# Fitting a nanobody to the strands of a bacterial regulator

How does one binder satisfy exposed backbone, greasy side chains and positive charge all at once? That is the problem posed by our site, a surface made mostly of strands on a helix-turn-helix transcriptional regulator from Burkholderiaceae.

Here is the target: MVTAASRCGLRPRKAAEFIGVGLSTFWRYTKTREDFPKGVPLARNVTVFFEDELRTWLNNQADKQRAVGA

And here is the starting nanobody: QVQLQESGGGLVQAGDSLRLSCTTSGSISSIDYMGWFRQAPGEEREFGASISRGGITNYADSVKGRFTISRDNAKNTVYLQMNSLKAEDTAVYYCAAFEVVDIDDEYVIAYWGQGTQVTVSS

A model of the two together, with the target as the first chain:
């Protein structure tokens, strides 16, 4: 039985790869896009982004592109 | 796989103190980070405090100086001491455990407790 409470977290380099951007672009999104997932600051130099939140954000961006093209 | 159980929540007055506990199903010493998060009604869950395996702590600005996270490895327990409580501290408080699962420290698995309610009346 797999616990339903577990979530996969990604450090910034892998989070950037997950959404298909460079790391500097990734950090710019965290600062400039209000809808972008918030990182969890586990320590001063350790920030984690949840994979499921990044996936949701990507899906929302695709929907916006489809709506604009209509 | 880690299971977490919070306790110690309740109703208190502004200015009061409260101590939350979080007990793990496995050894706490093998978990890379433990943390406390909170979620007020209608809000997103937000970071409150964390403690590393080595005892290094981090706090959100809104609780710094008032809240203290600590751990007791022998009891597999993490504590959140909350002093000088304010009405805006009212929330469900969640314990979380973060386990690094790869050699490059790029992936973590987060485990969550069920939460304990803290209500601060003014």
């Amino acid at each position: 039985m797999v616990t339903a409470a577990s979530r996969c977290g990604l450090r910034p380099r892998k989070a950037a790869e997950f959404i298909g951007v460079g790391l500097s672009t990734f950090w710019r999104y965290t600062k400039t896009r209000e809808d972008f997932p918030k990182g969890v600051p586990l320590a001063r130099n350790v920030t984690v982004f949840f994979e499921d939140e990044l996936r949701t954000w990507l899906n929302n961006q695709a929907d916006k592109q489809r709506a604009v093209g209509a | 796989q880690v299971q977490l159980q919070e306790s110690g929540g309740g109703l208190v007055q502004a200015g009061d103190s409260l101590r939350l506990s979080c007990t793990t199903s496995g050894s706490i010493s093998s978990i890379d980070y433990m943390g406390w998060f909170r979620q007020a009604p209608g809000e997103e869950r937000e970071f409150g405090a964390s403690i590393s395996r080595g005892g290094i702590t981090n706090y959100a600005d809104s609780v710094k100086g008032r809240f203290t996270i600590s751990r007791d490895n022998a009891k597999n327990t993490v504590y959140l001491q909350m002093n000088s409580l304010k009405a805006e501290d009212t929330a469900v408080y969640y314990c979380a455990a973060f386990e690094v699962v790869d050699i490059d420290d790029e992936y973590v698995i987060a485990y969550w407790g069920q939460g304990t309610q803290v209500t601060v009346s003014s």

Every structure and outcome we discuss comes from computation, not experiment. Numbering runs sequentially along each chain, without an antibody scheme.

The nanobody's CDR3 loop pairs its backbone with target Arg7, Gly9 and Arg11, while side chains from all three CDRs gather around target Leu42. Each design mutates the best sequence so far, which we call the baseline.

## 1. Tyr33Val/Phe98Leu/Glu106Asp

We begin with Tyr33Val/Phe98Leu/Glu106Asp, a large predicted loss. In the baseline, binder Tyr33 and Phe98 both rest against target Leu42, and binder Glu106 forms a salt bridge with target Arg13. All three side chains shrink, and the mutant cannot be placed reliably, so we cannot apportion the blame.

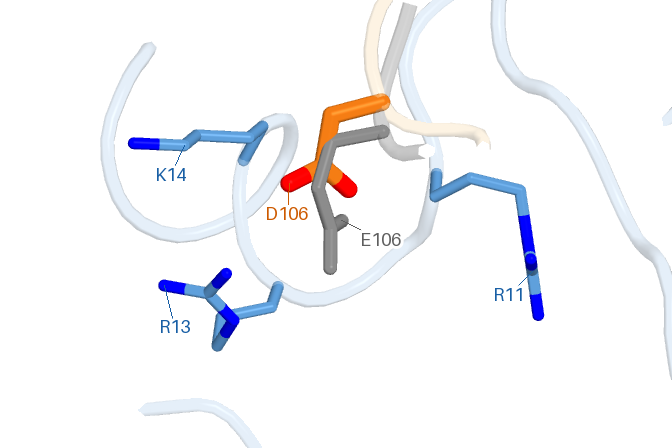
Glu106Asp is overlaid on the baseline pose, with the old side chain gray, the new one orange, and target Arg11, Arg13 and Lys14 blue. Dashes in these pictures mark polar contacts in a single prediction; only those that persist from model to model count as bonds in the text.

## 2. Tyr33Asp/Ser50Gly/Val108Ser

Tyr33Asp/Ser50Gly/Val108Ser is predicted to be strongly deleterious. Binder Ser50 normally hydrogen-bonds to the backbone of target Leu42, and binder Val108 lies against target Gly9 and Val48. No dependable complex emerges, but trading nonpolar surface for small polar groups plausibly suits this site poorly.

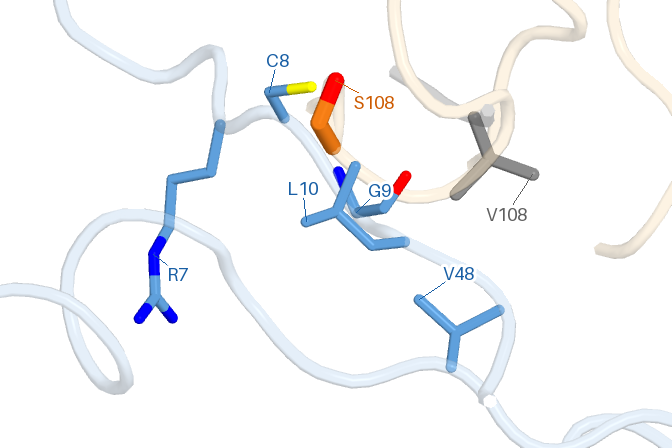
Val108Ser is overlaid on the baseline pose beside target Arg7 through Leu10 and Val48.

## 3. Glu106Asp

On its own, Glu106Asp gives a predicted loss. Aspartate keeps the backbone hydrogen bond with target Arg11, the salt bridge with Arg13 and the contact with Lys14. The contacts therefore don't explain the result, though a side chain one methylene shorter may reach its partner less comfortably.

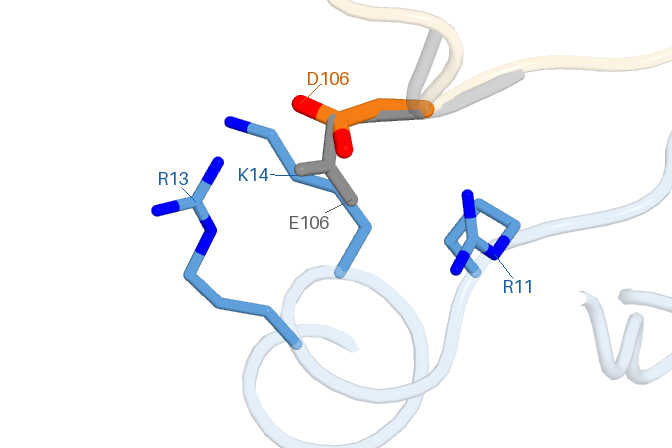
Glu106Asp appears with target Arg11, Arg13 and Lys14.

## 4. Tyr33Arg/Ser50Gly/Asn58Tyr

With Tyr33Arg/Ser50Gly/Asn58Tyr, the predicted loss is large. Binder Ser50 and Asn58 ordinarily hydrogen-bond to the target backbone at Leu42 and Pro41, respectively. The mutant's placement is uncertain, but it may sacrifice those bonds while bringing a charge beside nonpolar side chains.

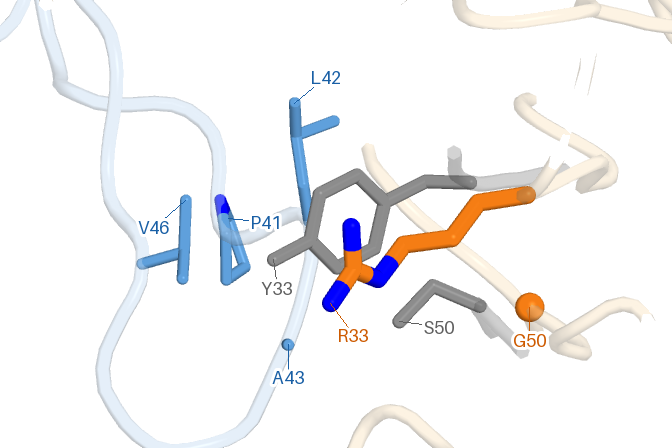
Tyr33Arg and Ser50Gly are shown with target Pro41, Leu42, Ala43 and Val46.

## 5. Phe98Leu

Phe98Leu alone is predicted to be strongly deleterious. The baseline's ring sits against target Leu42 and Phe50, and with leucine we get no trustworthy arrangement. Since leucine is also hydrophobic, the ring's size and flat shape probably matter. This mutation could be enough to account for design 1.

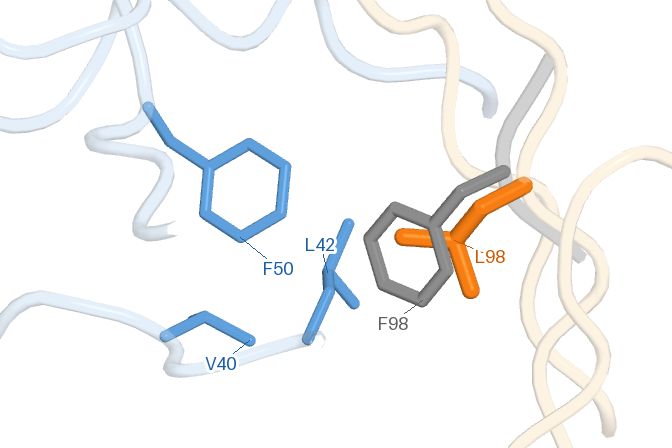
Phe98Leu is drawn beside target Val40, Leu42 and Phe50.

## 6. Tyr33Pro

Next comes Tyr33Pro, a large predicted loss. Tyrosine covers target Leu42 and Val46, whereas proline's contacts cannot be assigned with confidence. Proline lacks the aromatic ring's reach and also constrains the backbone, so it may reshape CDR1 as well.

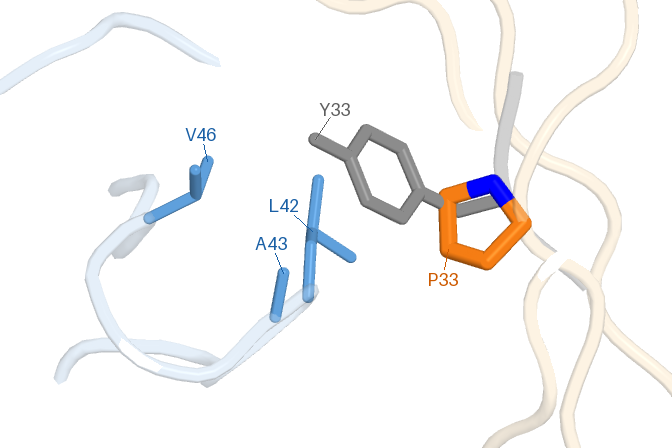
Tyr33Pro appears with target Leu42, Ala43 and Val46.

## 7. Tyr33Asn/Glu106Val/Tyr107Ser

Combining Tyr33Asn/Glu106Val/Tyr107Ser is predicted to be highly deleterious. In the baseline, binder Tyr107 leans on target Leu10 and Lys14. This design removes that ring, the CDR1 ring and the charge facing target Arg13. Any of these could contribute, and we have no reliable structure to distinguish them.

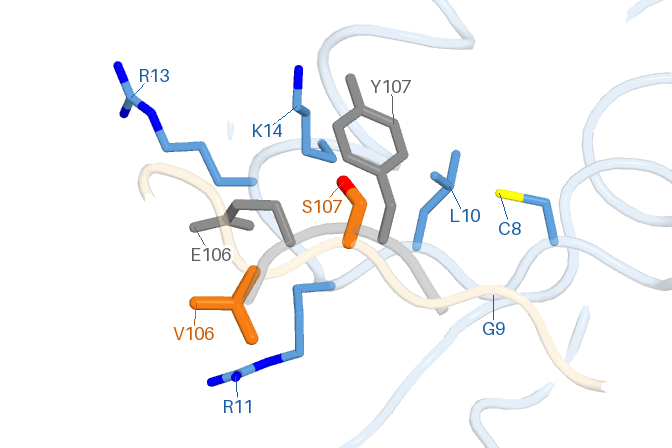
Glu106Val and Tyr107Ser are shown with target Cys8 through Arg11, Arg13 and Lys14.

## 8. Phe98Asp

Phe98Asp brings a large predicted loss. The resulting complex is uncertain, but consider what the old position would demand: a carboxylate against target Leu42 and Phe50. Shedding water there without a compensating partner is likely to be costly, on top of losing the ring.

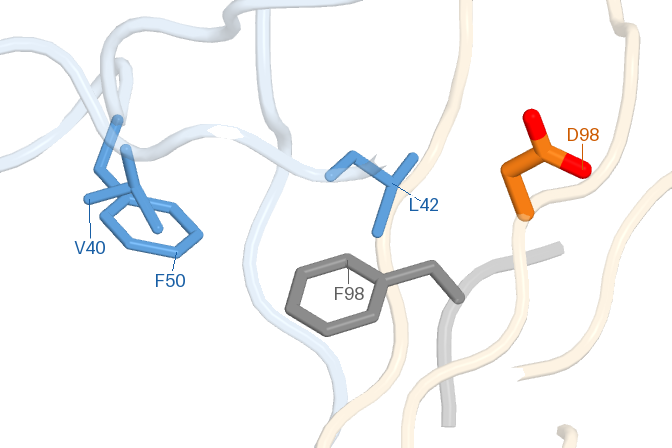
Phe98Asp is drawn with target Val40, Leu42 and Phe50.

## 9. Asn58Ser

Asn58Ser is predicted to be deleterious. Serine preserves the hydrogen bond to the backbone of target Pro41, and binder Trp112 even gains a backbone bond with target Ala5. These contacts leave the loss unexplained, reminding us that an added hydrogen bond need not improve a design.

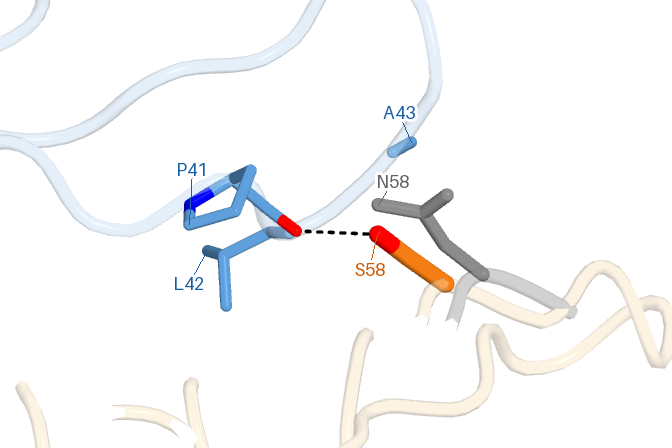
Asn58Ser appears beside target Pro41, Leu42 and Ala43.

## 10. Ser50Gly/Glu106Pro/Tyr111Phe

For Ser50Gly/Glu106Pro/Tyr111Phe, we see a large predicted loss. Glycine lacks the hydroxyl that bonds to target Leu42, and phenylalanine alters the side chain touching target Ser6. Proline offers neither a charge for target Arg13 nor an amide hydrogen for backbone pairing. Without a credible complex, each remains only a possible cause.

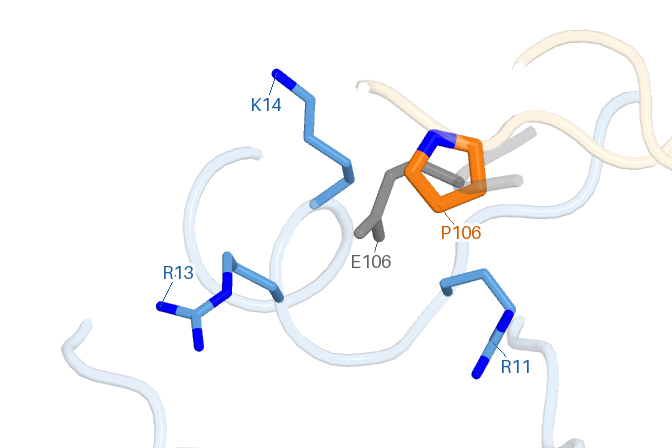
Glu106Pro is shown with target Arg11, Arg13 and Lys14.

## 11. Ala110Leu

The mutation Ala110Leu yields a predicted loss. Alanine pairs its backbone with target Arg7 and tucks against target Phe50. The leucine version has no well-defined placement, perhaps because its bulk cannot fit where the chains approach so closely.

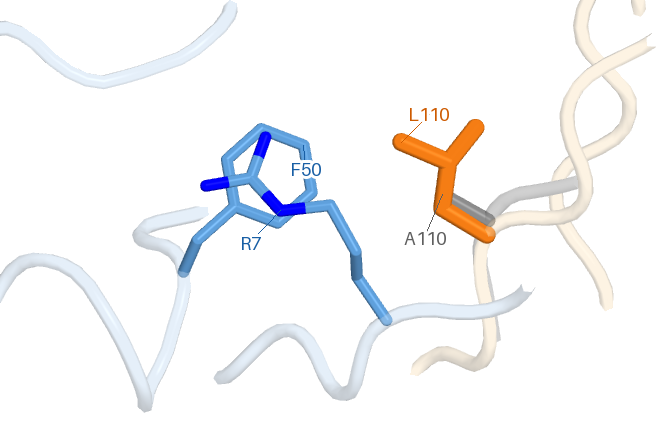
Ala110Leu is drawn beside target Arg7 and Phe50.

## 12. Ser50Leu

Ser50Leu is predicted to be strongly deleterious. The binder's serine both touches target Leu42 and hydrogen-bonds to its backbone. Leucine might seem a natural neighbor for another leucine, but its side chain cannot make that bond and may crowd the site. The mutant's geometry is too uncertain to confirm this.

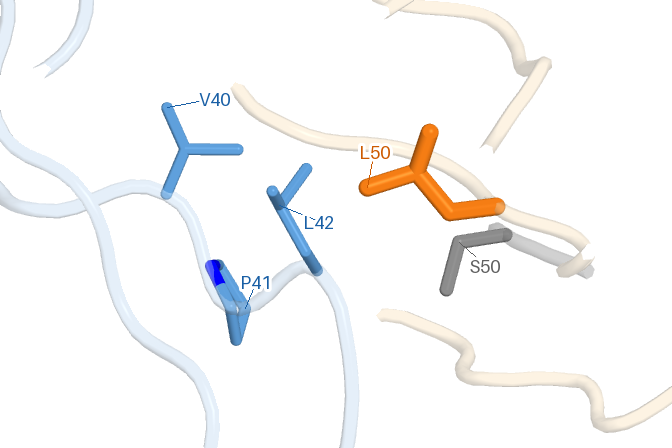
Ser50Leu appears with target Val40, Pro41 and Leu42.

## 13. Ile109Thr

Ile109Thr is predicted to be beneficial and becomes our baseline. Isoleucine rests on target Cys8, while threonine only grazes target Ser6 and Arg7, so the contacts offer no clear explanation. One possibility is that threonine keeps the beta branching that favors strands while tolerating water better.

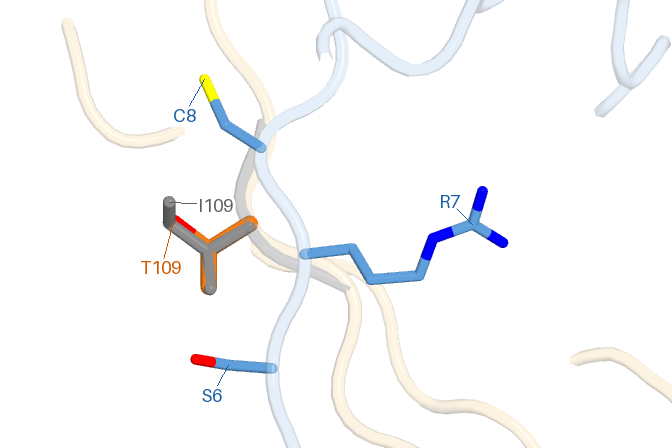
Ile109Thr is shown with target Ser6, Arg7 and Cys8.

## 14. Ser52Thr/Asp105Asn/Val108Met

Adding Ser52Thr/Asp105Asn/Val108Met produces a predicted gain, and we carry all three forward. Like valine, binder Met108 pairs its backbone with target Gly9 and touches Val48, but it also reaches target Leu42. Binder Thr52 brushes target Ala43, where serine has no consistent contact. At binder position 105, a backbone hydrogen bond to target Arg11 gives way to a glancing touch.

Fuller coverage of the hydrophobic patch by the longer, flexible methionine is an attractive explanation, but no design isolates it.

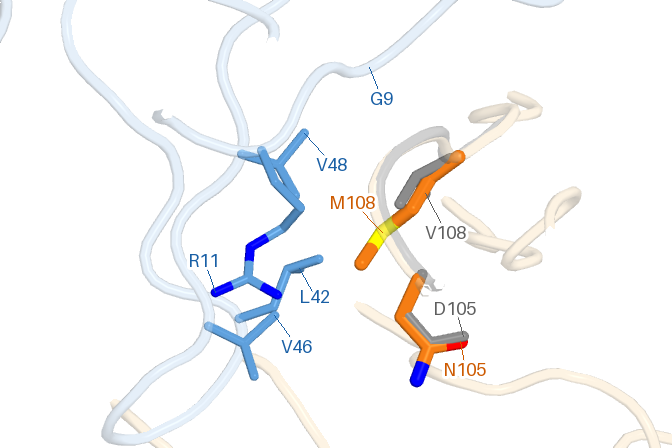
Val108Met and Asp105Asn appear with target Gly9, Arg11, Leu42, Val46 and Val48.

## 15. Tyr33Lys

On this baseline, Tyr33Lys causes a large predicted loss. A flexible, charged chain replaces the ring lying on target Leu42 and Val46, and no convincing complex results. Since proline also fares badly here, the simplest inference is that both lack the ring's broad surface.

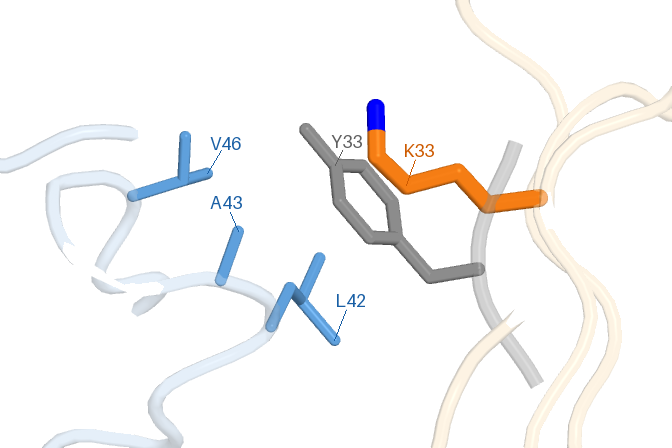
Tyr33Lys is drawn with target Leu42, Ala43 and Val46.

## 16. Asn105Glu

Asn105Glu is predicted to be neutral, so the baseline keeps asparagine. Either residue only skims target Arg11, and glutamate gains no salt bridge. This position seems too peripheral for the added charge to matter.

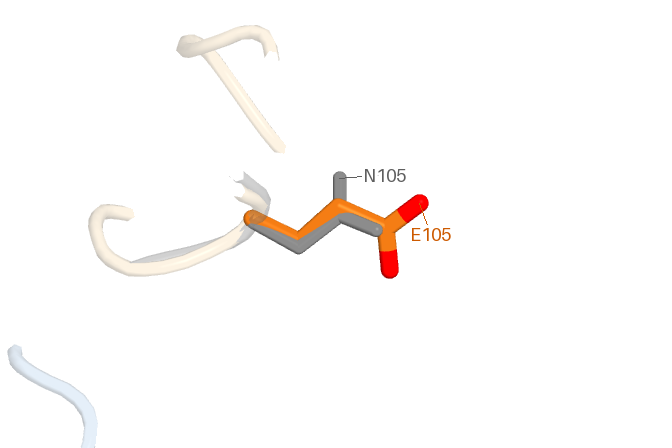
Asn105Glu is shown with no target residue near enough to draw.

## 17. Phe98Tyr/Glu106Leu/Tyr111Leu

Phe98Tyr/Glu106Leu/Tyr111Leu is predicted to be strongly deleterious. It adds a hydroxyl to the ring facing target Leu42 and Phe50, removes the charge paired with target Arg13, and replaces the ring on target Ser6. We cannot place the mutant confidently or single out one mutation.

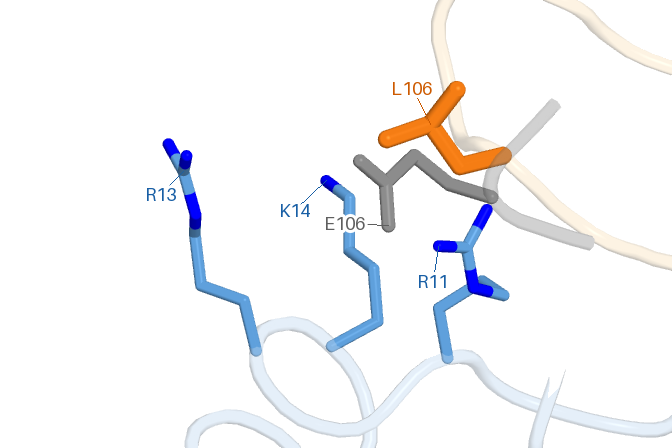
Glu106Leu appears beside target Arg11, Arg13 and Lys14.

## What this target wants

The best sequence is design 14, which carries Ser52Thr/Asp105Asn/Val108Met/Ile109Thr. Its predicted gain over the start is large, and its interface is modelled with moderate confidence.

Here is that sequence: QVQLQESGGGLVQAGDSLRLSCTTSGSISSIDYMGWFRQAPGEEREFGASITRGGITNYADSVKGRFTISRDNAKNTVYLQMNSLKAEDTAVYYCAAFEVVDIDNEYMTAYWGQGTQVTVSS

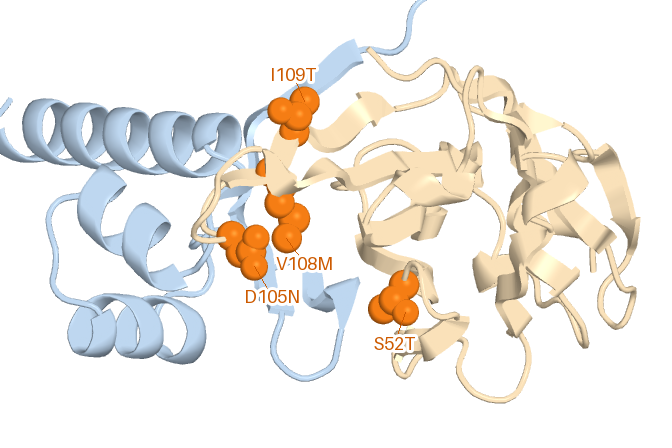
The whole complex shows the target in pale blue and the binder in pale orange, with side chains that differ from the start as orange spheres.

The predictions favor a binder that covers the nonpolar patch around target Leu42, Val46, Val48 and Phe50. Aromatic Tyr33 and Phe98 on the binder have the strongest support, with Met108 favored as part of a combination that includes Thr52 and Asn105. Binder framework residues Phe37, Phe47 and Trp112 add contacts, though no mutation tests them.

They also favor keeping the CDR3 backbone paired with the target at binder positions 106, 108 and 110, with glutamate at 106 to meet target Arg13 and a small alanine at 110. In CDR2, binder Ser50 and Asn58 supply polar partners for the target backbone. At the margins, threonine is preferred to isoleucine at binder position 109, and 105 accepts asparagine or glutamate.

What the predictions discourage is replacing the binder's rings at 33 and 98 with smaller or charged groups, putting bulky leucine at 50 or 110, and shortening the side chains at 58 or 106, even when their contacts appear to survive.